Changing a nanobody against a DUF1697 domain-containing protein

The target was a DUF1697 domain-containing protein: MKSYIALLRGINISGKNKIIMSELKASFVELGYSEVSTYLNSGNVVFLSDVDDSKVISNTIRLMIKKQFELEIPVFIISQEELKDILNNAPNWWGDNNKEIYDNLIFMFPDLSYGEFYDEVGNPKEEYEKVYHYKNAIFWSFSRKDYKKTNWWSKTASSNVSDKITIRTANTVRKIVGMR

The starting nanobody, numbered sequentially along its chain, was: QVQLVESGGGPVEAGGSLRLSCAASGRTFSKYTMAWFRQAPGKEREFLSVLRRSGVPFSIADSVKGRFTMSRDPAKITVYLQMNGLKPEDTAVYYCAAVKRKLIDEYDSSETYFDWGQGTQVTVSS

This is the structural model for those sequences.
Amino acid sequence: MKSYIALLRGINISGKNKIIMSELKASFVELGYSEVSTYLNSGNVVFLSDVDDSKVISNTIRLMIKKQFELEIPVFIISQEELKDILNNAPNWWGDNNKEIYDNLIFMFPDLSYGEFYDEVGNPKEEYEKVYHYKNAIFWSFSRKDYKKTNWWSKTASSNVSDKITIRTANTVRKIVGMR
Amino acid sequence: QVQLVESGGGPVEAGGSLRLSCAASGRTFSKYTMAWFRQAPGKEREFLSVLRRSGVPFSIADSVKGRFTMSRDPAKITVYLQMNGLKPEDTAVYYCAAVKRKLIDEYDSSETYFDWGQGTQVTVSS
Repeated sequence: MKSYIALLRGINISGKNKIIMSELKASFVELGYSEVSTYLNSGNVVFLSDVDDSKVISNTIRLMIKKQFELEIPVFIISQEELKDILNNAPNWWGDNNKEIYDNLIFMFPDLSYGEFYDEVGNPKEEYEKVYHYKNAIFWSFSRKDYKKTNWWSKTASSNVSDKITIRTANTVRKIVGMR
Repeated sequence: QVQLVESGGGPVEAGGSLRLSCAASGRTFSKYTMAWFRQAPGKEREFLSVLRRSGVPFSIADSVKGRFTMSRDPAKITVYLQMNGLKPEDTAVYYCAAVKRKLIDEYDSSETYFDWGQGTQVTVSS
């Protein structure tokens, strides 16, 4: 069995896309996943799977959510081992636990390349934000007081790419990479 | 950025109710995602509830579900937290928070919100 992380997009905000975490956890167990844990209500799930194929796992969970919860929710899947590799390759400016800095990790879904992402969002404003691409993830940081001066603050939220990414803070990814 | 001012806190007996208000100033209210958090002594800030930029509907934490309700005044730039059935463990400083962003995956992390009020103390006696 291999440890996987599911990151759900756009759940439990507003009166739509409501998923109760205890029900989600039970549904994962019913799919045959074991040691299922959730972190926050925003859709971070750690679990063990006999299936070692992230695309198969992603599709299985997406179809279960559609059937059980009647919702179309994008589901990003990454192994805990692969997330650890990504974090071990973080640039030196990322994740210093400085309250003045917003440290993010952008996950690109399998059907989105970095080139396509970049074409949609454009250049980061180098004076105000730092970006580093590694595999299917992008490290992205900026000073909280300068968020309006960045390009990527608005572009990652409002562009055509926004449905093909999900974003987590450094603190969240460090938590879930170490969960069992 | 938006300036946030909480009010309506104070002492209350167990089983009682309070309504907290958060007044936002100087900004278009409809462009902000608004949330309530609380912080008990020695603990981290705890997510309670969030409204989308449009202001309806909301999400609420399991720990206060059925007792707390978040709403906003459609005619004003004010959000409310109605707190019923208060318990001593609800004693905390209550914070209003905001972020000017369309879609938020991590809505229940305090790190997501960039604008914070000074907080209002709620003290629940047994």

Every structure and outcome here came from computer prediction, not from measurement in an assay.

The first mutant, Leu103→Met + Tyr107→Phe in the binder's CDR3, scored above the starting design and became the running best. Leu103 had only grazed target Arg9, whereas the longer methionine rested against Arg9 and Ala157. Phe107 gave up the tyrosine's hydrogen bonds to the backbone of target Asn12 and Asn41 but still lay against both, along with Ile13 and Ser42. The hydroxyl therefore seemed dispensable, though neither change could be credited alone.

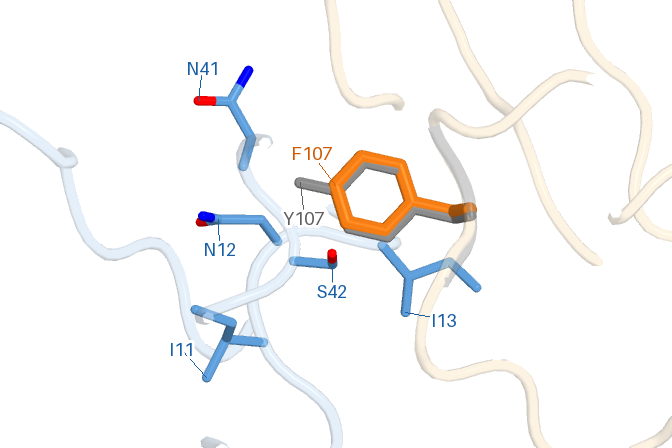
Tyr107→Phe beside target Asn12, Ile13, Asn41 and Ser42, with the old side chain gray, the new one orange and the target blue. Each close-up shows one of several predicted models, with close polar atoms joined by dashes; only those that persist from model to model count as bonds in the text.

Asp105→Ser + Phe107→Glu scored far below the running best. Binder Asp105 had formed a salt bridge with target Arg168 and hydrogen bonds to Thr166 and the backbone of Gly10 and Ile167. The mutant could not be placed reliably on the target, so there were no new contacts to read. Removing that acid or putting a charge beside hydrophobic target Ile13 could each have been costly.

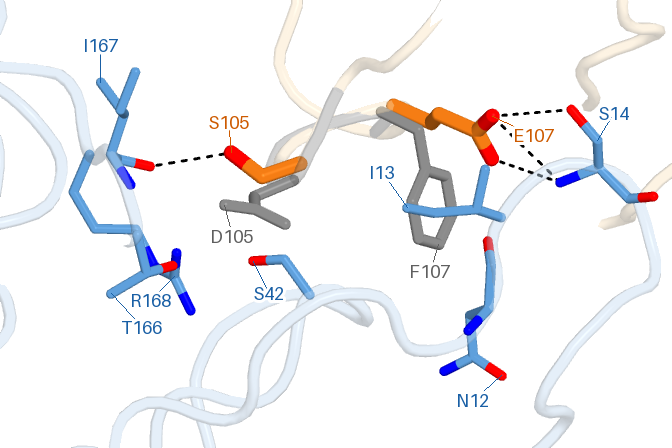
Asp105→Ser + Phe107→Glu near target Asn12, Ile13, Thr166 and Arg168.

With Asp105→Glu alone, the design scored above the running best and replaced it. Glutamate kept the salt bridge to target Arg168 and the bonds to Thr166 and Ile167, although the Gly10 bond was missing from this model. It also leaned against Thr166, and binder Asp108 gained a hydrogen bond to target Asn41. The extra methylene probably improved the fit while preserving the charge.

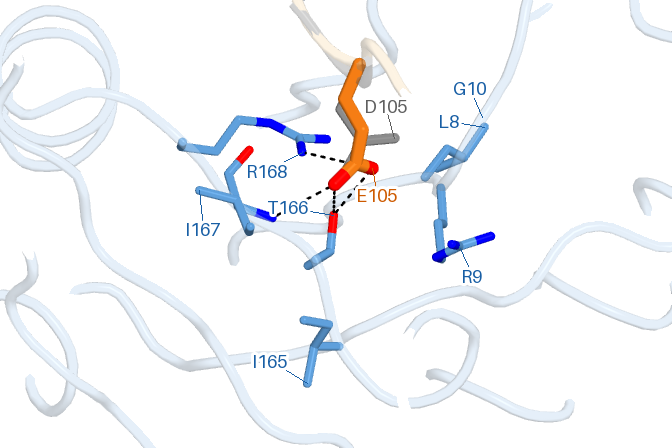
Asp105→Glu among target Gly10, Thr166, Ile167 and Arg168.

Lys100→Trp + Lys102→Gly, both in CDR3, scored above the running best and was carried forward. Lys100 had offered just a backbone hydrogen bond to target Trp153. Tryptophan kept it, added another to Tyr147, and settled against Tyr147, Lys148 and Trp153. Glycine surrendered most of the old lysine's contact with target Ala157 and Ser158. Elsewhere, binder Tyr32 gained a bond to target Lys148, while binder Arg101 loosened from Trp153. A large ring plausibly suited this aromatic patch, but the two changes were never separated.

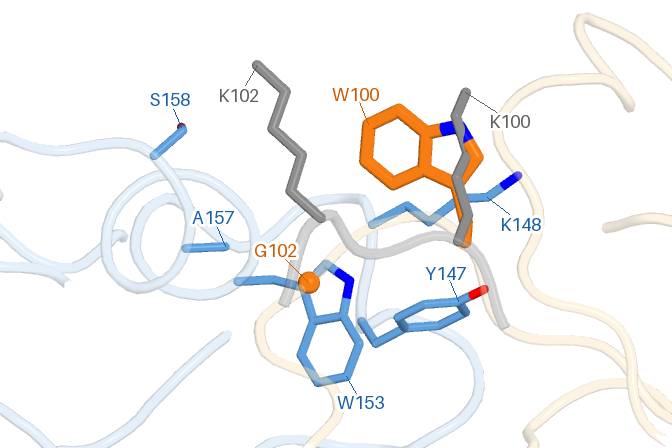
Lys100→Trp + Lys102→Gly by target Tyr147, Lys148, Trp153, Ala157 and Ser158.

The next mutant, Ile104→Leu + Thr112→Val in CDR3, scored level with the running best, which stayed in place. Ile104 had nestled against target Ile13 and Trp153, while leucine only brushed Ile13. Binder position 112 remained at the fringe, near target Tyr102, with either side chain.

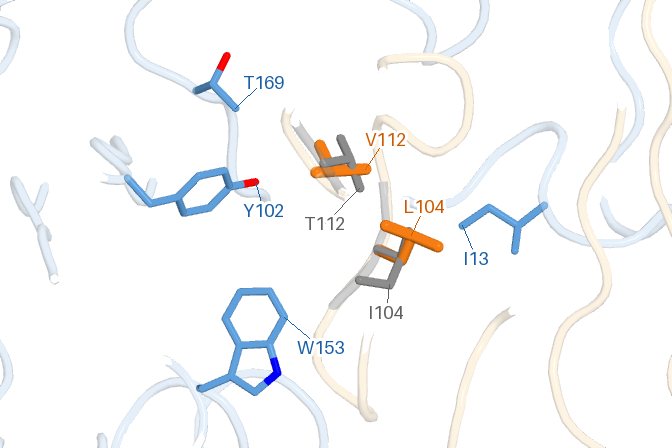
Ile104→Leu + Thr112→Val near target Ile13, Tyr102, Trp153 and Thr169.

On its own, Ile104→Leu also scored about even with the running best and was not kept. Leucine again made only slight contact with target Ile13, suggesting that the isoleucine's closer fit mattered little and that Val112 had not been masking an effect.

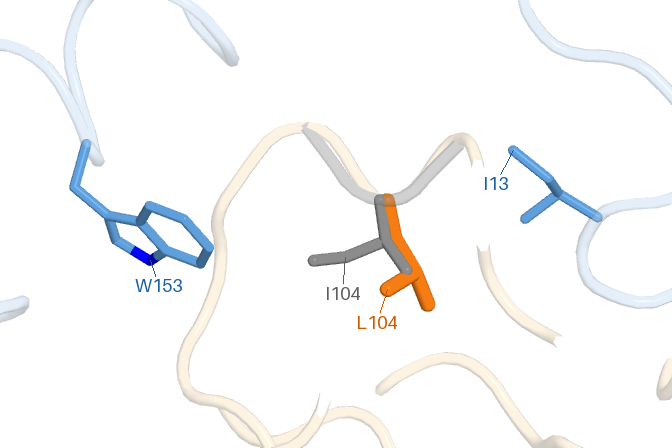
Ile104→Leu beside target Ile13 and Trp153.

Gly102→Ser + Glu105→Gly scored far below the running best. Serine, like the glycine before it, merely skimmed target Trp153 and Ala157. Gly105, however, lost the salt bridge to target Arg168 and the hydrogen bonds to Gly10, Thr166 and Ile167. Binder Ile104 found new contacts with target Tyr102 and Ile167, but the missing acid probably outweighed them.

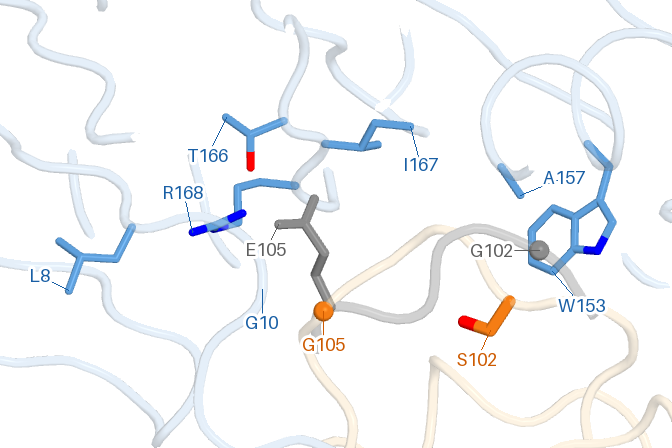
Gly102→Ser + Glu105→Gly near target Gly10, Trp153, Ala157, Thr166 and Arg168.

In CDR2, Pro57→Ser scored on a par with the running best and was set aside. Proline had rested on target Gly15, and serine instead hydrogen-bonded to the backbone of Ser14, apparently an even trade.

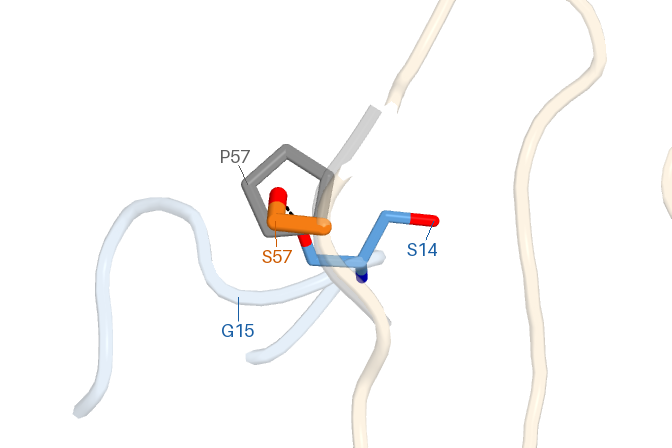
Pro57→Ser next to target Ser14 and Gly15.

Pro57→Ser + Glu105→Trp scored far below the running best. Serine this time bonded to the backbone of target Gly15, and since it had been harmless alone, the tryptophan was the likely cause. Its ring lay against target Arg9, Ile165, Thr166 and Ile167 but made none of the glutamate's polar bonds. Binder Met103 also lost its hold on target Ser162 and Ile165. Bulk seemed a poor substitute for a negative charge here.

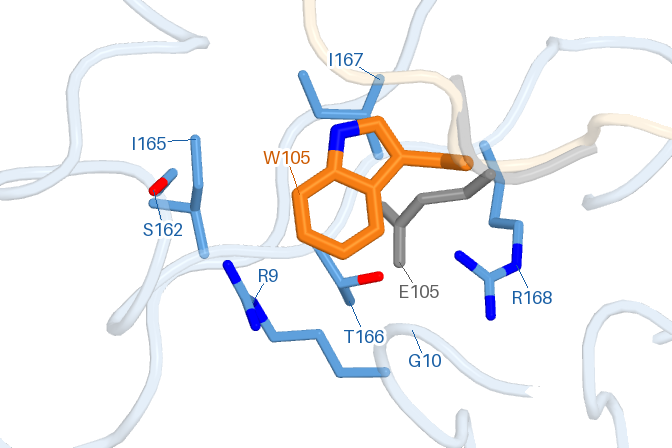
Glu105→Trp among target Arg9, Ile165, Thr166, Ile167 and Arg168.

The single change Phe107→Leu scored below the running best. Phenylalanine had spanned target Asn12, Ile13 and Asn41, but leucine reached only Ile13. In CDR2, binder Val50 and Arg52 also slipped off Ile13, and Pro57 off Gly15. A broad, flat ring appeared to bridge these target loops better than a smaller aliphatic group could.

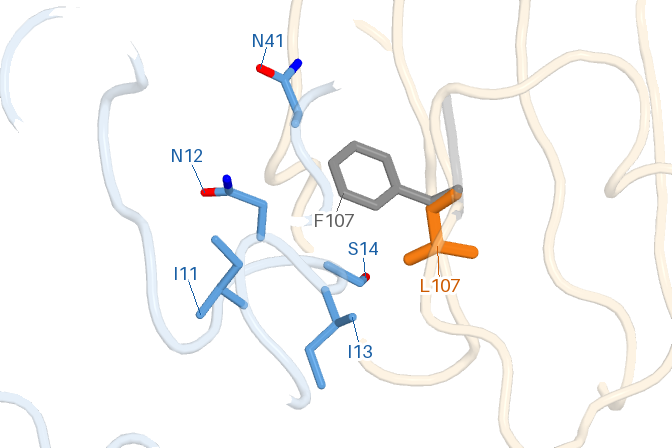
Phe107→Leu beside target Asn12, Ile13 and Asn41.

Arg52→Tyr + Phe114→Tyr, in CDR2 and CDR3 respectively, scored far below the running best. Tyr52 kept the arginine's contact with target Ile13, reached Ser14 and bonded to the backbone of Asn12. Tyr114 stayed among target Tyr102, Phe142, Tyr147 and Trp153, but met Arg144 through a backbone bond instead of resting against it, and binder Glu111 lost its own bond to Arg144. A hydroxyl may have sat badly in that aromatic pocket, but the contacts did not explain so large a drop or show which change caused it.

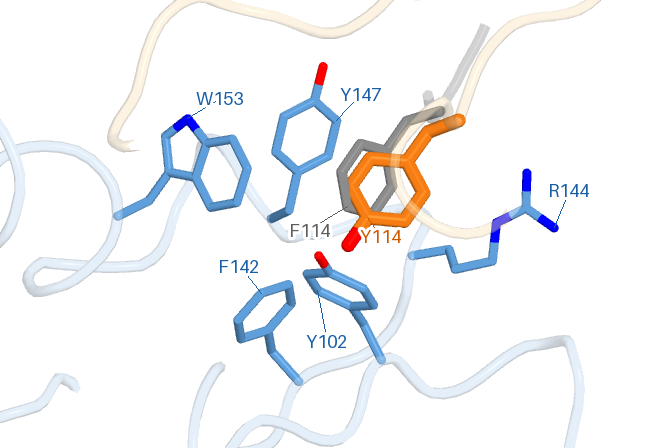
Phe114→Tyr among target Tyr102, Phe142, Arg144, Tyr147 and Trp153.

The CDR3 mutant Glu106→Arg + Asp115→Ser scored far below the running best. No trustworthy arrangement of the complex emerged. Binder Glu106 had lain against target Arg168 and hydrogen-bonded to Thr172 and the backbone of Thr169, whereas Asp115 had hardly reached target Tyr147. Placing a positive charge beside Arg168 was thus the more plausible cause, though it was not tested alone.

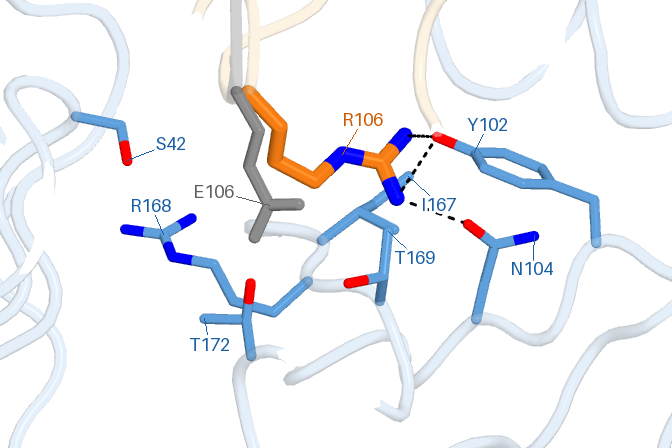
Glu106→Arg near target Arg168, Thr169 and Thr172.

Phe58→Ser in CDR2 + Arg101→Thr in CDR3 scored much the same as the running best and was not adopted. Phe58 had only grazed target Lys18, and serine was similarly distant from Ser14 and Gly15. Arg101 had by then only a light touch on target Trp153 and Ser158, and threonine made a backbone bond to Trp153. Neither large side chain seemed to be contributing much.

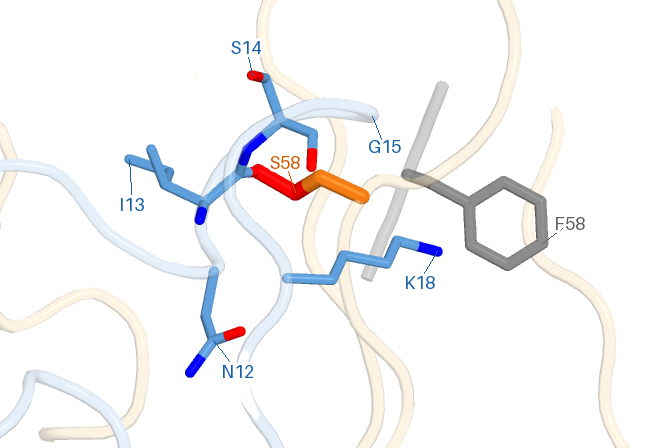
Phe58→Ser near target Ser14, Gly15 and Lys18.

For Phe58→Trp + Thr112→Gly, the design scored below the running best. Tryptophan found no lasting contact with the target, and glycine, like threonine, only skirted target Tyr102. The losses lay next door, where binder Ser59 lost its bond to target Asn12 and binder Tyr113 its bond to target Arg144. Since earlier mutants had tolerated Ser58 and Val112, the added bulk or the glycine's flexibility may have unsettled the loops.

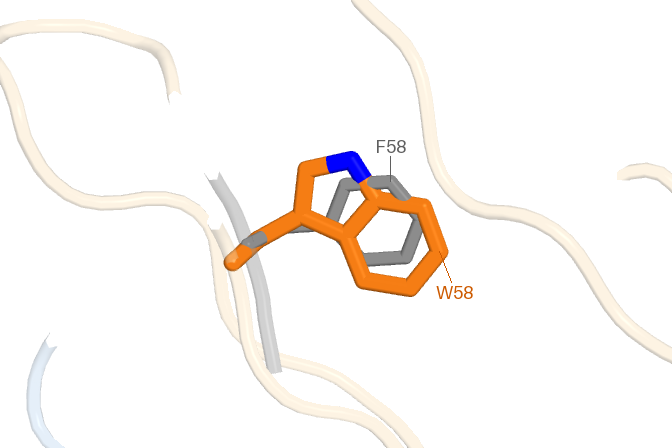
Phe58→Trp, with no target residue near enough to be drawn.

Tyr32→Phe in CDR1 + Ser59→Ile in CDR2 scored below the running best. Each change removed a hydroxyl and a hydrogen bond, the first to target Lys148 and the second to the backbone of target Asn12. Phe32 was left barely in contact, and although Ile59 pressed against Asn12 and Ile13, binder Val50 and Arg52 came off Ile13. One or both polar bonds were probably worth more than the new hydrophobic contact.

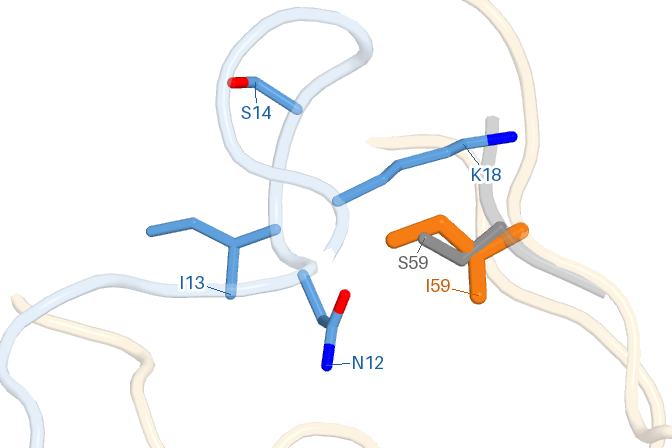
Ser59→Ile beside target Asn12 and Ile13.

The best design overall carried Lys100→Trp + Lys102→Gly + Leu103→Met + Asp105→Glu + Tyr107→Phe, all in CDR3. It scored far above the start, with a confidently predicted interface.

Its sequence was: QVQLVESGGGPVEAGGSLRLSCAASGRTFSKYTMAWFRQAPGKEREFLSVLRRSGVPFSIADSVKGRFTMSRDPAKITVYLQMNGLKPEDTAVYYCAAVWRGMIEEFDSSETYFDWGQGTQVTVSS

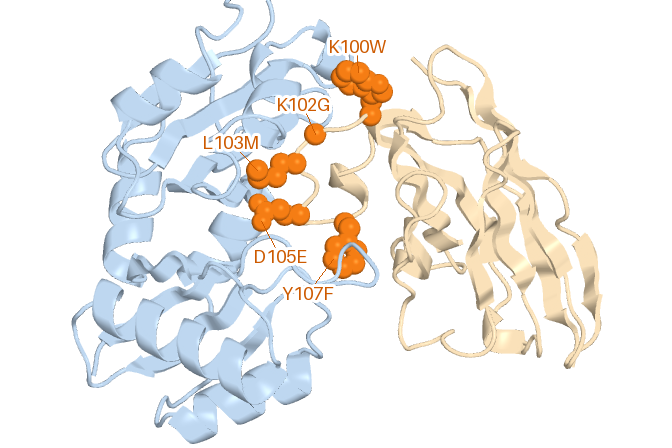
The final complex, with the target pale blue, the binder pale orange and the side chains that differ from the start as orange spheres.

Taken together, the predictions favored a binder whose CDR3 brought acids to the target's Arg168 region and rings to the surfaces on either side. Binder position 105 did best as glutamate, and every mutant without an acid there scored far lower. Glu106 looked worth keeping beside it, and Asp108 and Glu111 supplied further hydrogen bonds, though they were never changed. Position 107 favored an aromatic ring across target Asn12, Ile13 and Asn41. The best design also set Trp100 and Phe114 against target Tyr147 and Trp153, with Gly102 and Met103 in between, and kept hydroxyls at binder positions 32 and 59.

The predictions left some freedom at binder positions 57, 58, 101, 104 and 112. They argued against shrinking the ring at 107 to leucine and against bulk in place of charge at 105. Less certainly, because these came in pairs, they disfavored an acid at 107, a positive charge at 106, tyrosine at 52 or 114, and tryptophan at 58 or glycine at 112.